The target is an iron-only hydrogenase system regulator from Bacteroidota, possibly just one domain of it: MDQLVILGLMVKEKEKHAARLQRIFTKYGCSIKTRLGLNELDIPEAGEAGLIILELMGDIEECGRLENELHSIDGITVRKMTF

The starting antibody Fv, numbered sequentially along its heavy (H:) and light (L:) chains, is: VH: QVQLTESGPGLVAPSQSLSITCTVSGFSLTDSGVHWVRQPPGKGLEWLVVIDPFGSKFYNSALKSRLSISKDNSKSQVFLKMNSLQTDDTAMYYCARLNDTAYWGQGTTLTVSS VL: DIELTQSPATLSVTPGDSVSLSCRASQSVDDDLHWYQQKSHESPRLLIKYASESMSGIPSRFSGSGSGTDFTLSINSVETEDFGMYFCQQSDDFPYTFGGGTKLEIK

Predicted structure:
């Protein structure tokens, strides 16, 4: 992968999604170089929201499947930065 | 409420091209991907392609050489094009949001006949 | 491509019977297996996601089980509105694939 790719995940109701997110992160572990979990955000409409930051690596197609699985979760907002 | 609506030509001659539009409402194309799935009469479902919120595209490899997908986020529209149509491309074509809660359009019928 | 094989192709039952529909994947799909109902002239309706998670508004007589390669949709005490086609679908890898379907019909 020639570019630095960072995903930001804003996760509403963190405990509701924790098990599914862990399964996804385990499934795509080879595509995730760095994972940072941040404390709860002060976002009025988000409730018990959290921020997860992923630094991606490896095969572009596998990274795309990871992104697609994350996009499919209701209650999670995914944003991407490419450097 | 989430709604997807397909519109297409209905009848097309062999060797021509198909263009189908999916118009969505109740969600933004910057938040969810849109998938295309077809169903030949009396048969099962075949997944064709997805365009994700970032504009990345993932095709069914068996059809990749004939398919293209694009979208216009501001118009809430997704466009499917298929080239070199044959009679076995006759099917109901659906667009769908396949998130945790799946939403399907009602479909549009394509008949490929001379 | 991940092939999904559904069996049996047809189930002929009387309302009140309990039935099980089988879906077998050609390789593990973990729990990324979903069940749809499709009635004549209608779009598919998602019943069960991730093998066992029932969608909102789905009658409790529907349940899903399994993981990996072997999955089951169970319908406890079939009602007349349940007749139609049932498809499994995997989202573990692209292309997404569907099983060939099981037709549930009245005996």
């Amino acid at each position: 992968m020639d570019q630095l790719v960072i995903l930001g995940l804003m996760v509403k109701e963190k405990e509701k999604h924790a098990a599914r997110l862990q399964r996804i992160f385990t499934k795509y572990g080879c595509s995730i170089k760095t994972r940072l979990g941040l404390n709860e955000l002060d976002i009025p409409e988000a409730g018990e929201a959290g921020l997860i930051i992923l630094e991606l690596m490896g095969d572009i197609e596998e990274c795309g499947r990871l992104e697609n699985e994350l996009h499919s979760i209701d209650g999670i907002t995914v944003r991407k930065m490419t450097f | 409420q989430v709604q997807l609506t397909e519109s297409g030509p209905g009848l097309v001659a062999p060797s021509q091209s198909l263009s189908i539009t999916c118009t969505v409402s109740g969600f933004s194309l910057t938040d969810s991907g849109v998938h295309w799935v077809r169903q030949p009469p009396g048969k099962g479902l075949e997944w064709l392609v997805v365009i994700d919120p970032f504009g990345s595209k993932f095709y069914n490899s068996a059809l990749k050489s004939r398919l293209s997908i694009s979208k216009d986020n501001s118009k809430s529209q997704v466009f499917l094009k298929m080239n070199s149509l044959q009679t076995d491309d006759t099917a109901m074509y659906y667009c769908a949001r396949l998130n945790d809660t799946a939403y399907w359009g009602q479909g549009t019928t394509l008949t490929v006949s001379s | 491509d991940i092939e999904l094989t559904q069996s049996p192709a047809t189930l002929s039952v009387t309302p009140g019977d309990s039935v099980s529909l089988s879906c077998r994947a050609s390789q593990s799909v973990d729990d990324d297996l979903h069940w749809y109902q499709q009635k004549s002239h209608e779009s598919p309706r998602l019943l069960i996601k991730y093998a066992s998670e029932s969608m909102s508004g789905i009658p409790s007589r529907f349940s899903g089980s399994g993981s990996g390669t072997d999955f089951t949709l169970s319908i406890n005490s079939v009602e007349t509105e349940d007749f139609g086609m049932y498809f499994c679908q995997q989202s573990d890898d692209f292309p997404y694939t569907f099983g060939g379907g099981t037709k549930l019909e009245i005996k």

All structures here are predicted, and every binding outcome is computed from them rather than measured.

The first round pairs H:Asp52→Val with H:Thr101→Lys, and this variant is predicted to bind far better. H:Asp52 sat close to the like charge of the target's Glu67 (unprefixed residues are always the target's), whereas valine packs against Glu67 and Asn68. The lysine trades a hydrogen bond to Asp74 for one to the His71 backbone and lies along Ser72, Ile73 and Asp74. Relieved repulsion and added packing could both contribute. The pair goes into the working design.

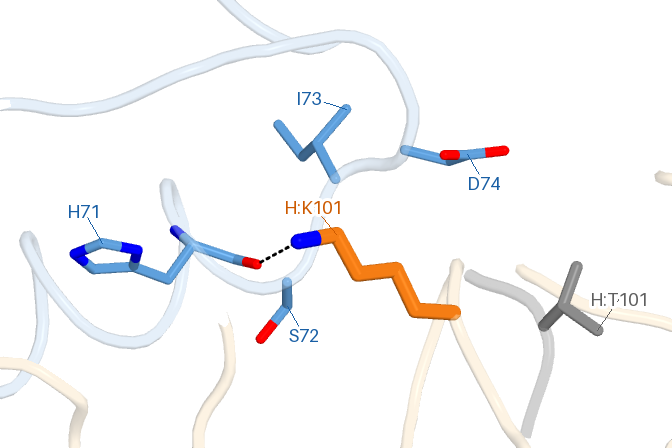
H:Thr101→Lys beside His71, Ser72, Ile73 and Asp74, with the old side chain gray, the new one orange and target residues blue. Each close-up shows one of several predicted models, with close polar atoms joined by dashes; some don't hold up in repeat predictions, and the text doesn't count them.

Next, H:Val50→Leu, L:Asp93→Val, L:Phe94→Tyr and L:Tyr96→Arg together are likely very detrimental to binding. The leucine packs on Asn68, the new tyrosine hydrogen-bonds to it, and the arginine gives up its own Asn68 bond to pair with Glu69. But L:Asp93's salt bridge to Arg65 goes, and H:Lys101 loses much of its hold on His71 through Ile73. We cannot single out a culprit, and all four are dropped.

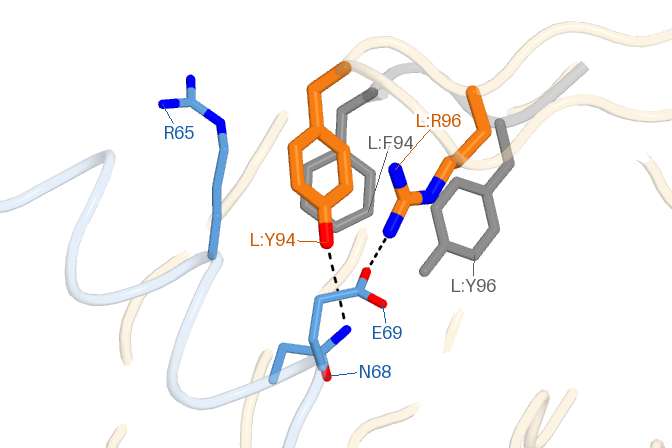
L:Phe94→Tyr and L:Tyr96→Arg near Arg65, Asn68 and Glu69.

H:Phe54→Leu with H:Lys101→Tyr is predicted to weaken binding sharply. The phenylalanine in CDR-H2 spans helix residues Glu67 and His71 and strand residues Val78, Arg79 and Lys80; leucine reaches only Lys80. Tyrosine keeps the lysine's packing but not its bond to the His71 backbone. Either loss could matter, so the working design stands.

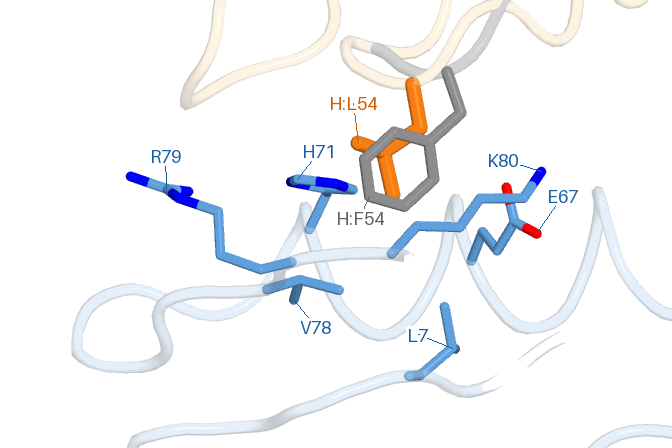
H:Phe54→Leu among Glu67, His71, Val78, Arg79 and Lys80.

Carrying H:Asp31→Asn, the binder is essentially unchanged in predicted binding. The backbone hydrogen bond to His71 survives, and the salt bridge to Arg79 becomes a hydrogen bond. A neutral polar partner apparently serves that arginine about as well, and the aspartate stays.

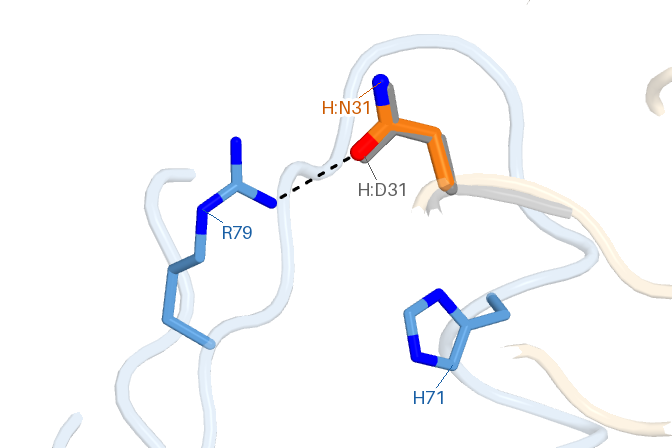
H:Asp31→Asn beside His71 and Arg79.

We expect L:Phe94→Met to make binding neither stronger nor weaker. Methionine only grazes Arg65 and Asn68, where the ring packed, and the salt bridges from L:Asp32 to Lys27 and L:Asp93 to Arg65 disappear. These contacts seem dispensable, but with no gain the working design keeps phenylalanine.

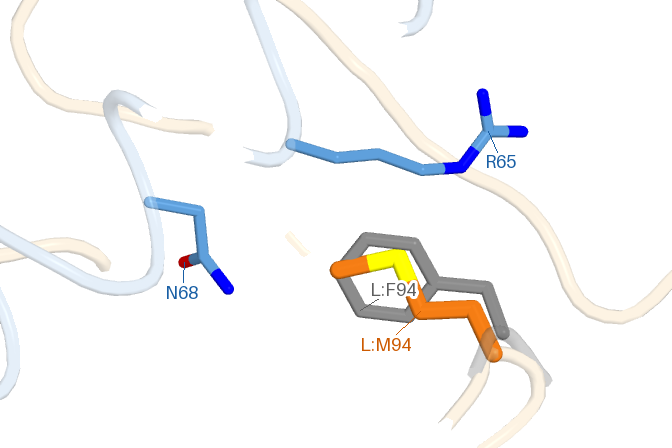
L:Phe94→Met beside Arg65 and Asn68.

The H:Phe58→Asp variant binds far worse in the model. The ring lay against Glu61, Gly64 and Arg65, and aspartate exchanges all that for a salt bridge to Arg65, while L:Asp31 loses its bridge to Arg20. Glycine leaves a flat patch on a helix, which a ring probably covers better than a short, charged group can. We keep the ring.

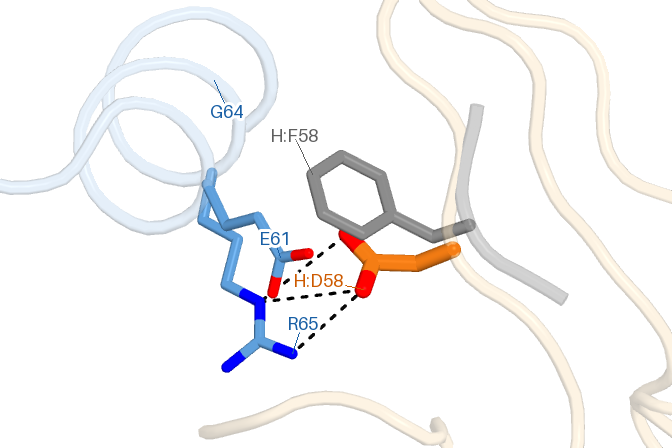
H:Phe58→Asp against Glu61, Gly64 and Arg65.

H:Val52→Ser with H:Asn99→Tyr is likely to harm binding badly. Serine abandons Glu67 and scarcely reaches Asn68. Tyrosine packs on Ser72 as asparagine did, but nearby H:Lys101 comes away from Ser72 and Ile73. Lost packing at H:52 or crowding in CDR-H3 could be responsible, and neither replacement is kept.

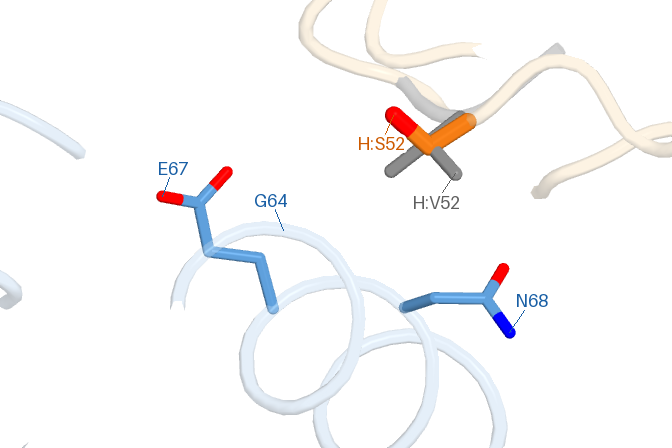
H:Val52→Ser near Gly64, Glu67 and Asn68.

Combining H:Pro53→Ala, L:Met55→Val, L:Asp93→Ser and L:Phe94→Ser is predicted to weaken binding greatly. Alanine still packs on His71, and L:55 has no lasting target contact either way. The two serines largely release Arg65 and Asn68, and H:Lys101 slips off Ser72. Since L:Phe94→Met shed similar CDR-L3 contacts harmlessly, the contacts don't fully explain this drop. The set is discarded.

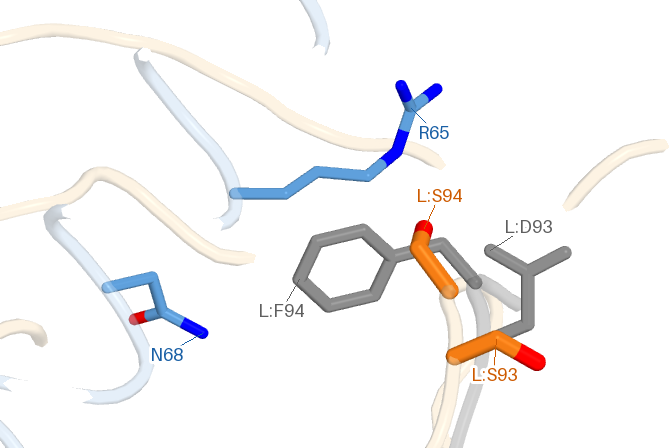
L:Phe94→Ser and L:Asp93→Ser near Arg65 and Asn68.

With L:Glu53→Gln, the binder's modelled binding is about the same. This CDR-L2 glutamate only brushes Arg20, and glutamine makes no persistent contact, so there seems little to lose. Glutamate remains.

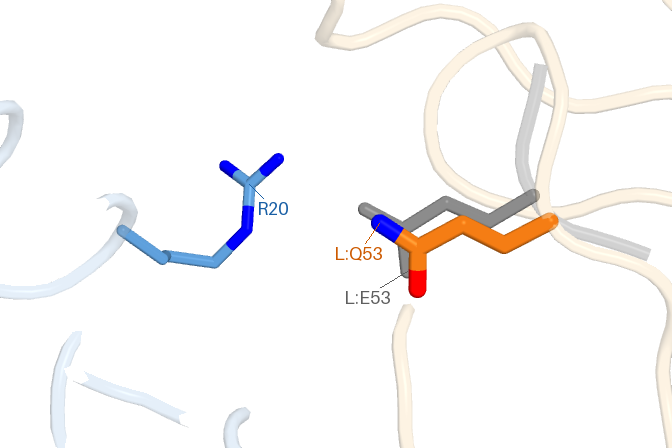
L:Glu53→Gln near Arg20.

H:Phe54→Glu with L:Asp93→Glu is expected to make binding much weaker. At H:54, broad aromatic packing shrinks to contact with Glu67 alone, acid against acid. The longer side chain at L:93 also fails to hold Arg65. I suspect H:54 more, since that Arg65 bridge has already proved expendable, but the two are not separated. Both are set aside.

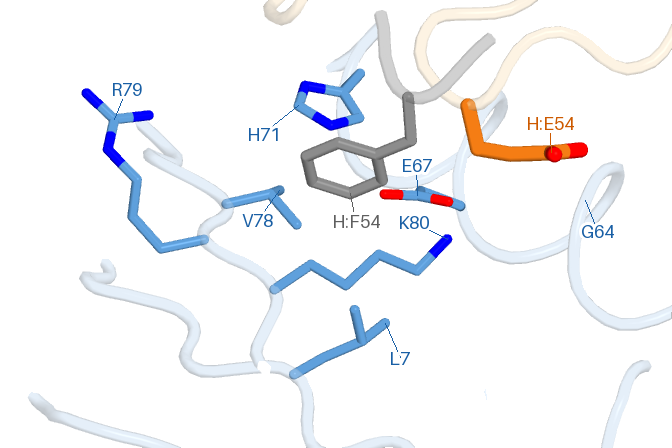
H:Phe54→Glu among Glu67, His71, Val78, Arg79 and Lys80.

The L:Asp32→Arg variant is predicted to bind better. The CDR-L1 aspartate formed salt bridges with Arg20, Arg23 and Lys27 but sat near Glu69. Arginine pairs with Glu69 and packs against it and Lys27, while H:Lys101 gains a backbone hydrogen bond with Ser72. Those gains apparently outweigh both the lost bridges and the new positive charge near Arg20 and Lys27. Arginine joins the working design.

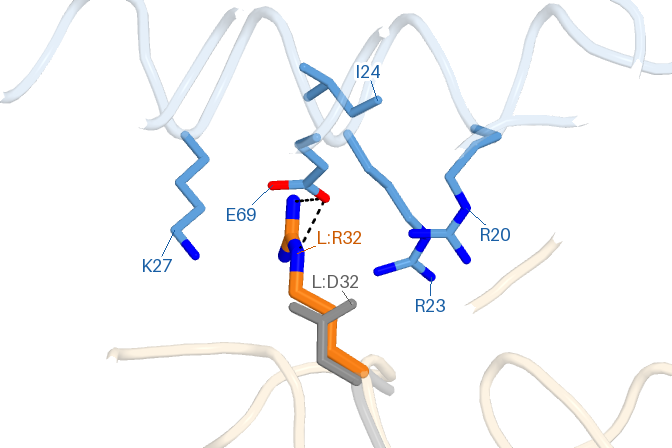
L:Asp32→Arg among Arg20, Arg23, Lys27 and Glu69.

H:Gly33→Ser, L:Met55→Leu, L:Ser91→Thr and L:Phe94→Met together are likely beneficial for binding. The CDR-H1 serine hydrogen-bonds to Asn68, where glycine offered nothing. L:55 stays off the target, L:91 still just skims Lys27, and methionine again loosens the packing on Arg65. Elsewhere, H:Asn99 gains a hydrogen bond to Ser72 and L:Glu53 a salt bridge to Arg20. The serine is a plausible contributor, though it is not tested alone, and all four carry forward.

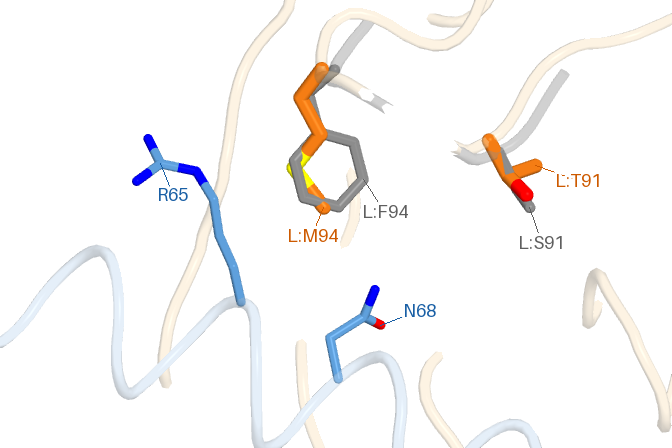
L:Phe94→Met and L:Ser91→Thr, with Arg65 and Asn68.

The combination H:Thr30→Ile, H:Asn99→Gln, L:Asp31→Tyr and L:Glu53→Lys is computed to weaken binding. H:30 remains marginal. Glutamine swaps a hydrogen bond to Ser72 for bonds to Asp74 and the His71 backbone, while H:Lys101 loses its bonds to the His71 and Ser72 backbone. The light-chain replacements remove their salt bridges to Arg20 and Arg23, although H:Asp100 and L:Tyr50 pick up Arg20. Poorer charge matching or a disturbed CDR-H3 may be the cost, and the working design is unchanged.

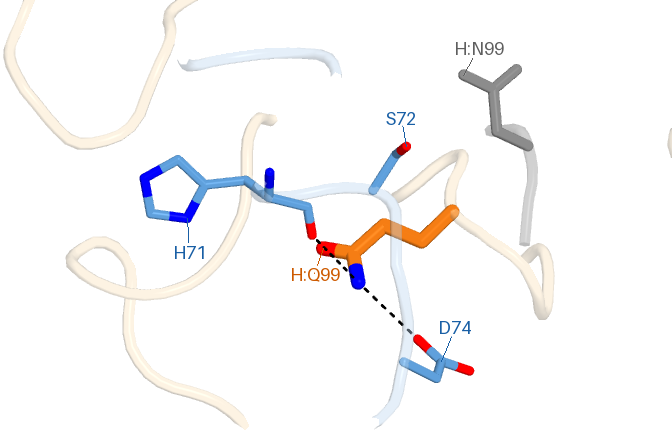
H:Asn99→Gln beside His71, Ser72 and Asp74.

Carrying H:Ser33→Asp, the binder is severely impaired in predicted binding. The Asn68 hydrogen bond gives way to glancing contacts with Asn68, His71 and Ser72. Glycine managed without that bond, so the likelier problem is a larger, charged group with no countercharge to meet it. Serine stays.

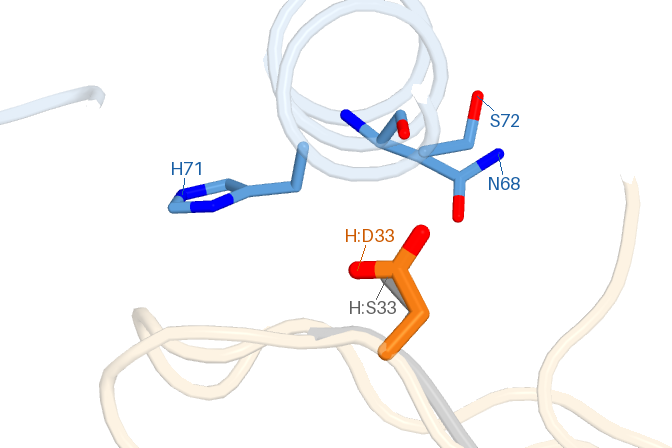
H:Ser33→Asp near Asn68, His71 and Ser72.

There is reason to expect that H:Ser33→Asp with H:Phe54→Trp makes binding far weaker. Here aspartate does hydrogen-bond to Asn68, and tryptophan covers the same residues as phenylalanine, but H:Val52 leaves Glu67 and H:Lys101 leaves Ser72. The aspartate alone was already very costly, so tryptophan's own effect remains unclear. Neither is adopted.

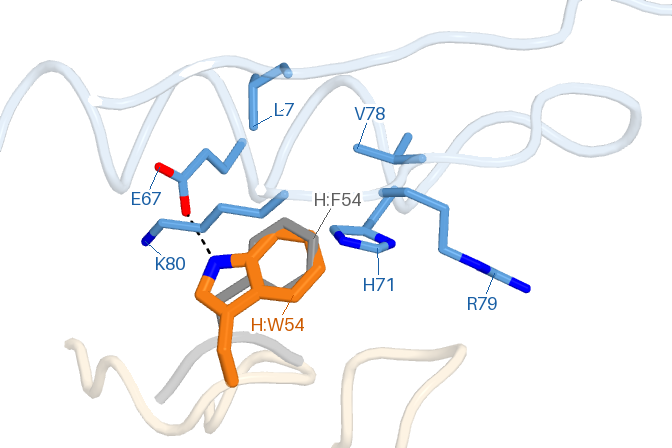
H:Phe54→Trp among Glu67, His71, Val78, Arg79 and Lys80.

The best design overall carries H:Gly33→Ser, H:Asp52→Val, H:Thr101→Lys, L:Asp32→Arg, L:Met55→Leu, L:Ser91→Thr and L:Phe94→Met. Its interface is confidently modelled, and it is predicted to bind far better than the start: VH: QVQLTESGPGLVAPSQSLSITCTVSGFSLTDSSVHWVRQPPGKGLEWLVVIVPFGSKFYNSALKSRLSISKDNSKSQVFLKMNSLQTDDTAMYYCARLNDKAYWGQGTTLTVSS VL: DIELTQSPATLSVTPGDSVSLSCRASQSVDDRLHWYQQKSHESPRLLIKYASESLSGIPSRFSGSGSGTDFTLSINSVETEDFGMYFCQQTDDMPYTFGGGTKLEIK

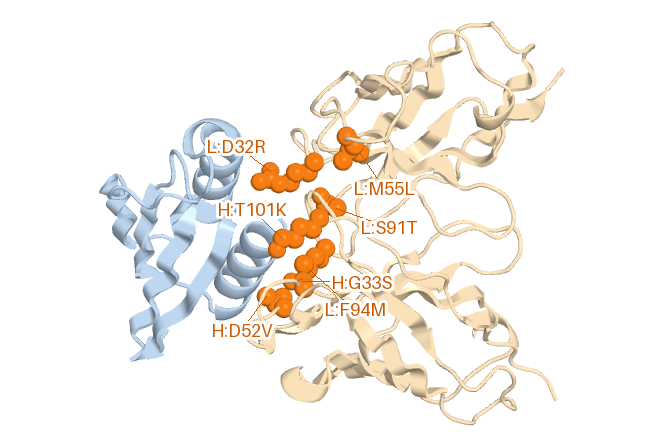
The whole final complex, with the target pale blue, the binder pale orange and side chains that differ from the start as orange spheres.

Against this target, the predictions favor nonpolar cover from CDR-H2: valine at H:52 against Glu67 and Asn68, phenylalanine at H:54 between helix and strand, and another at H:58 over Gly64. They favor a small, neutral residue at H:33, with serine bonding to Asn68, and a CDR-H3 in which H:Asn99, H:Asp100 and H:Lys101 follow His71 through Asp74, largely by backbone hydrogen bonds. On the light chain, they favor arginine at L:32 for Glu69, in a setting where L:Asp30, L:Asp31, L:Glu53 and L:Asp92 meet the basic Arg20, Arg23 and Lys27. H:31 tolerates asparagine, and L:94 methionine.

The models argue against acids at H:33 and H:58 and, less directly, beside Glu67 at H:52 and H:54. Above all, avoid giving up broad packing merely to gain a salt bridge.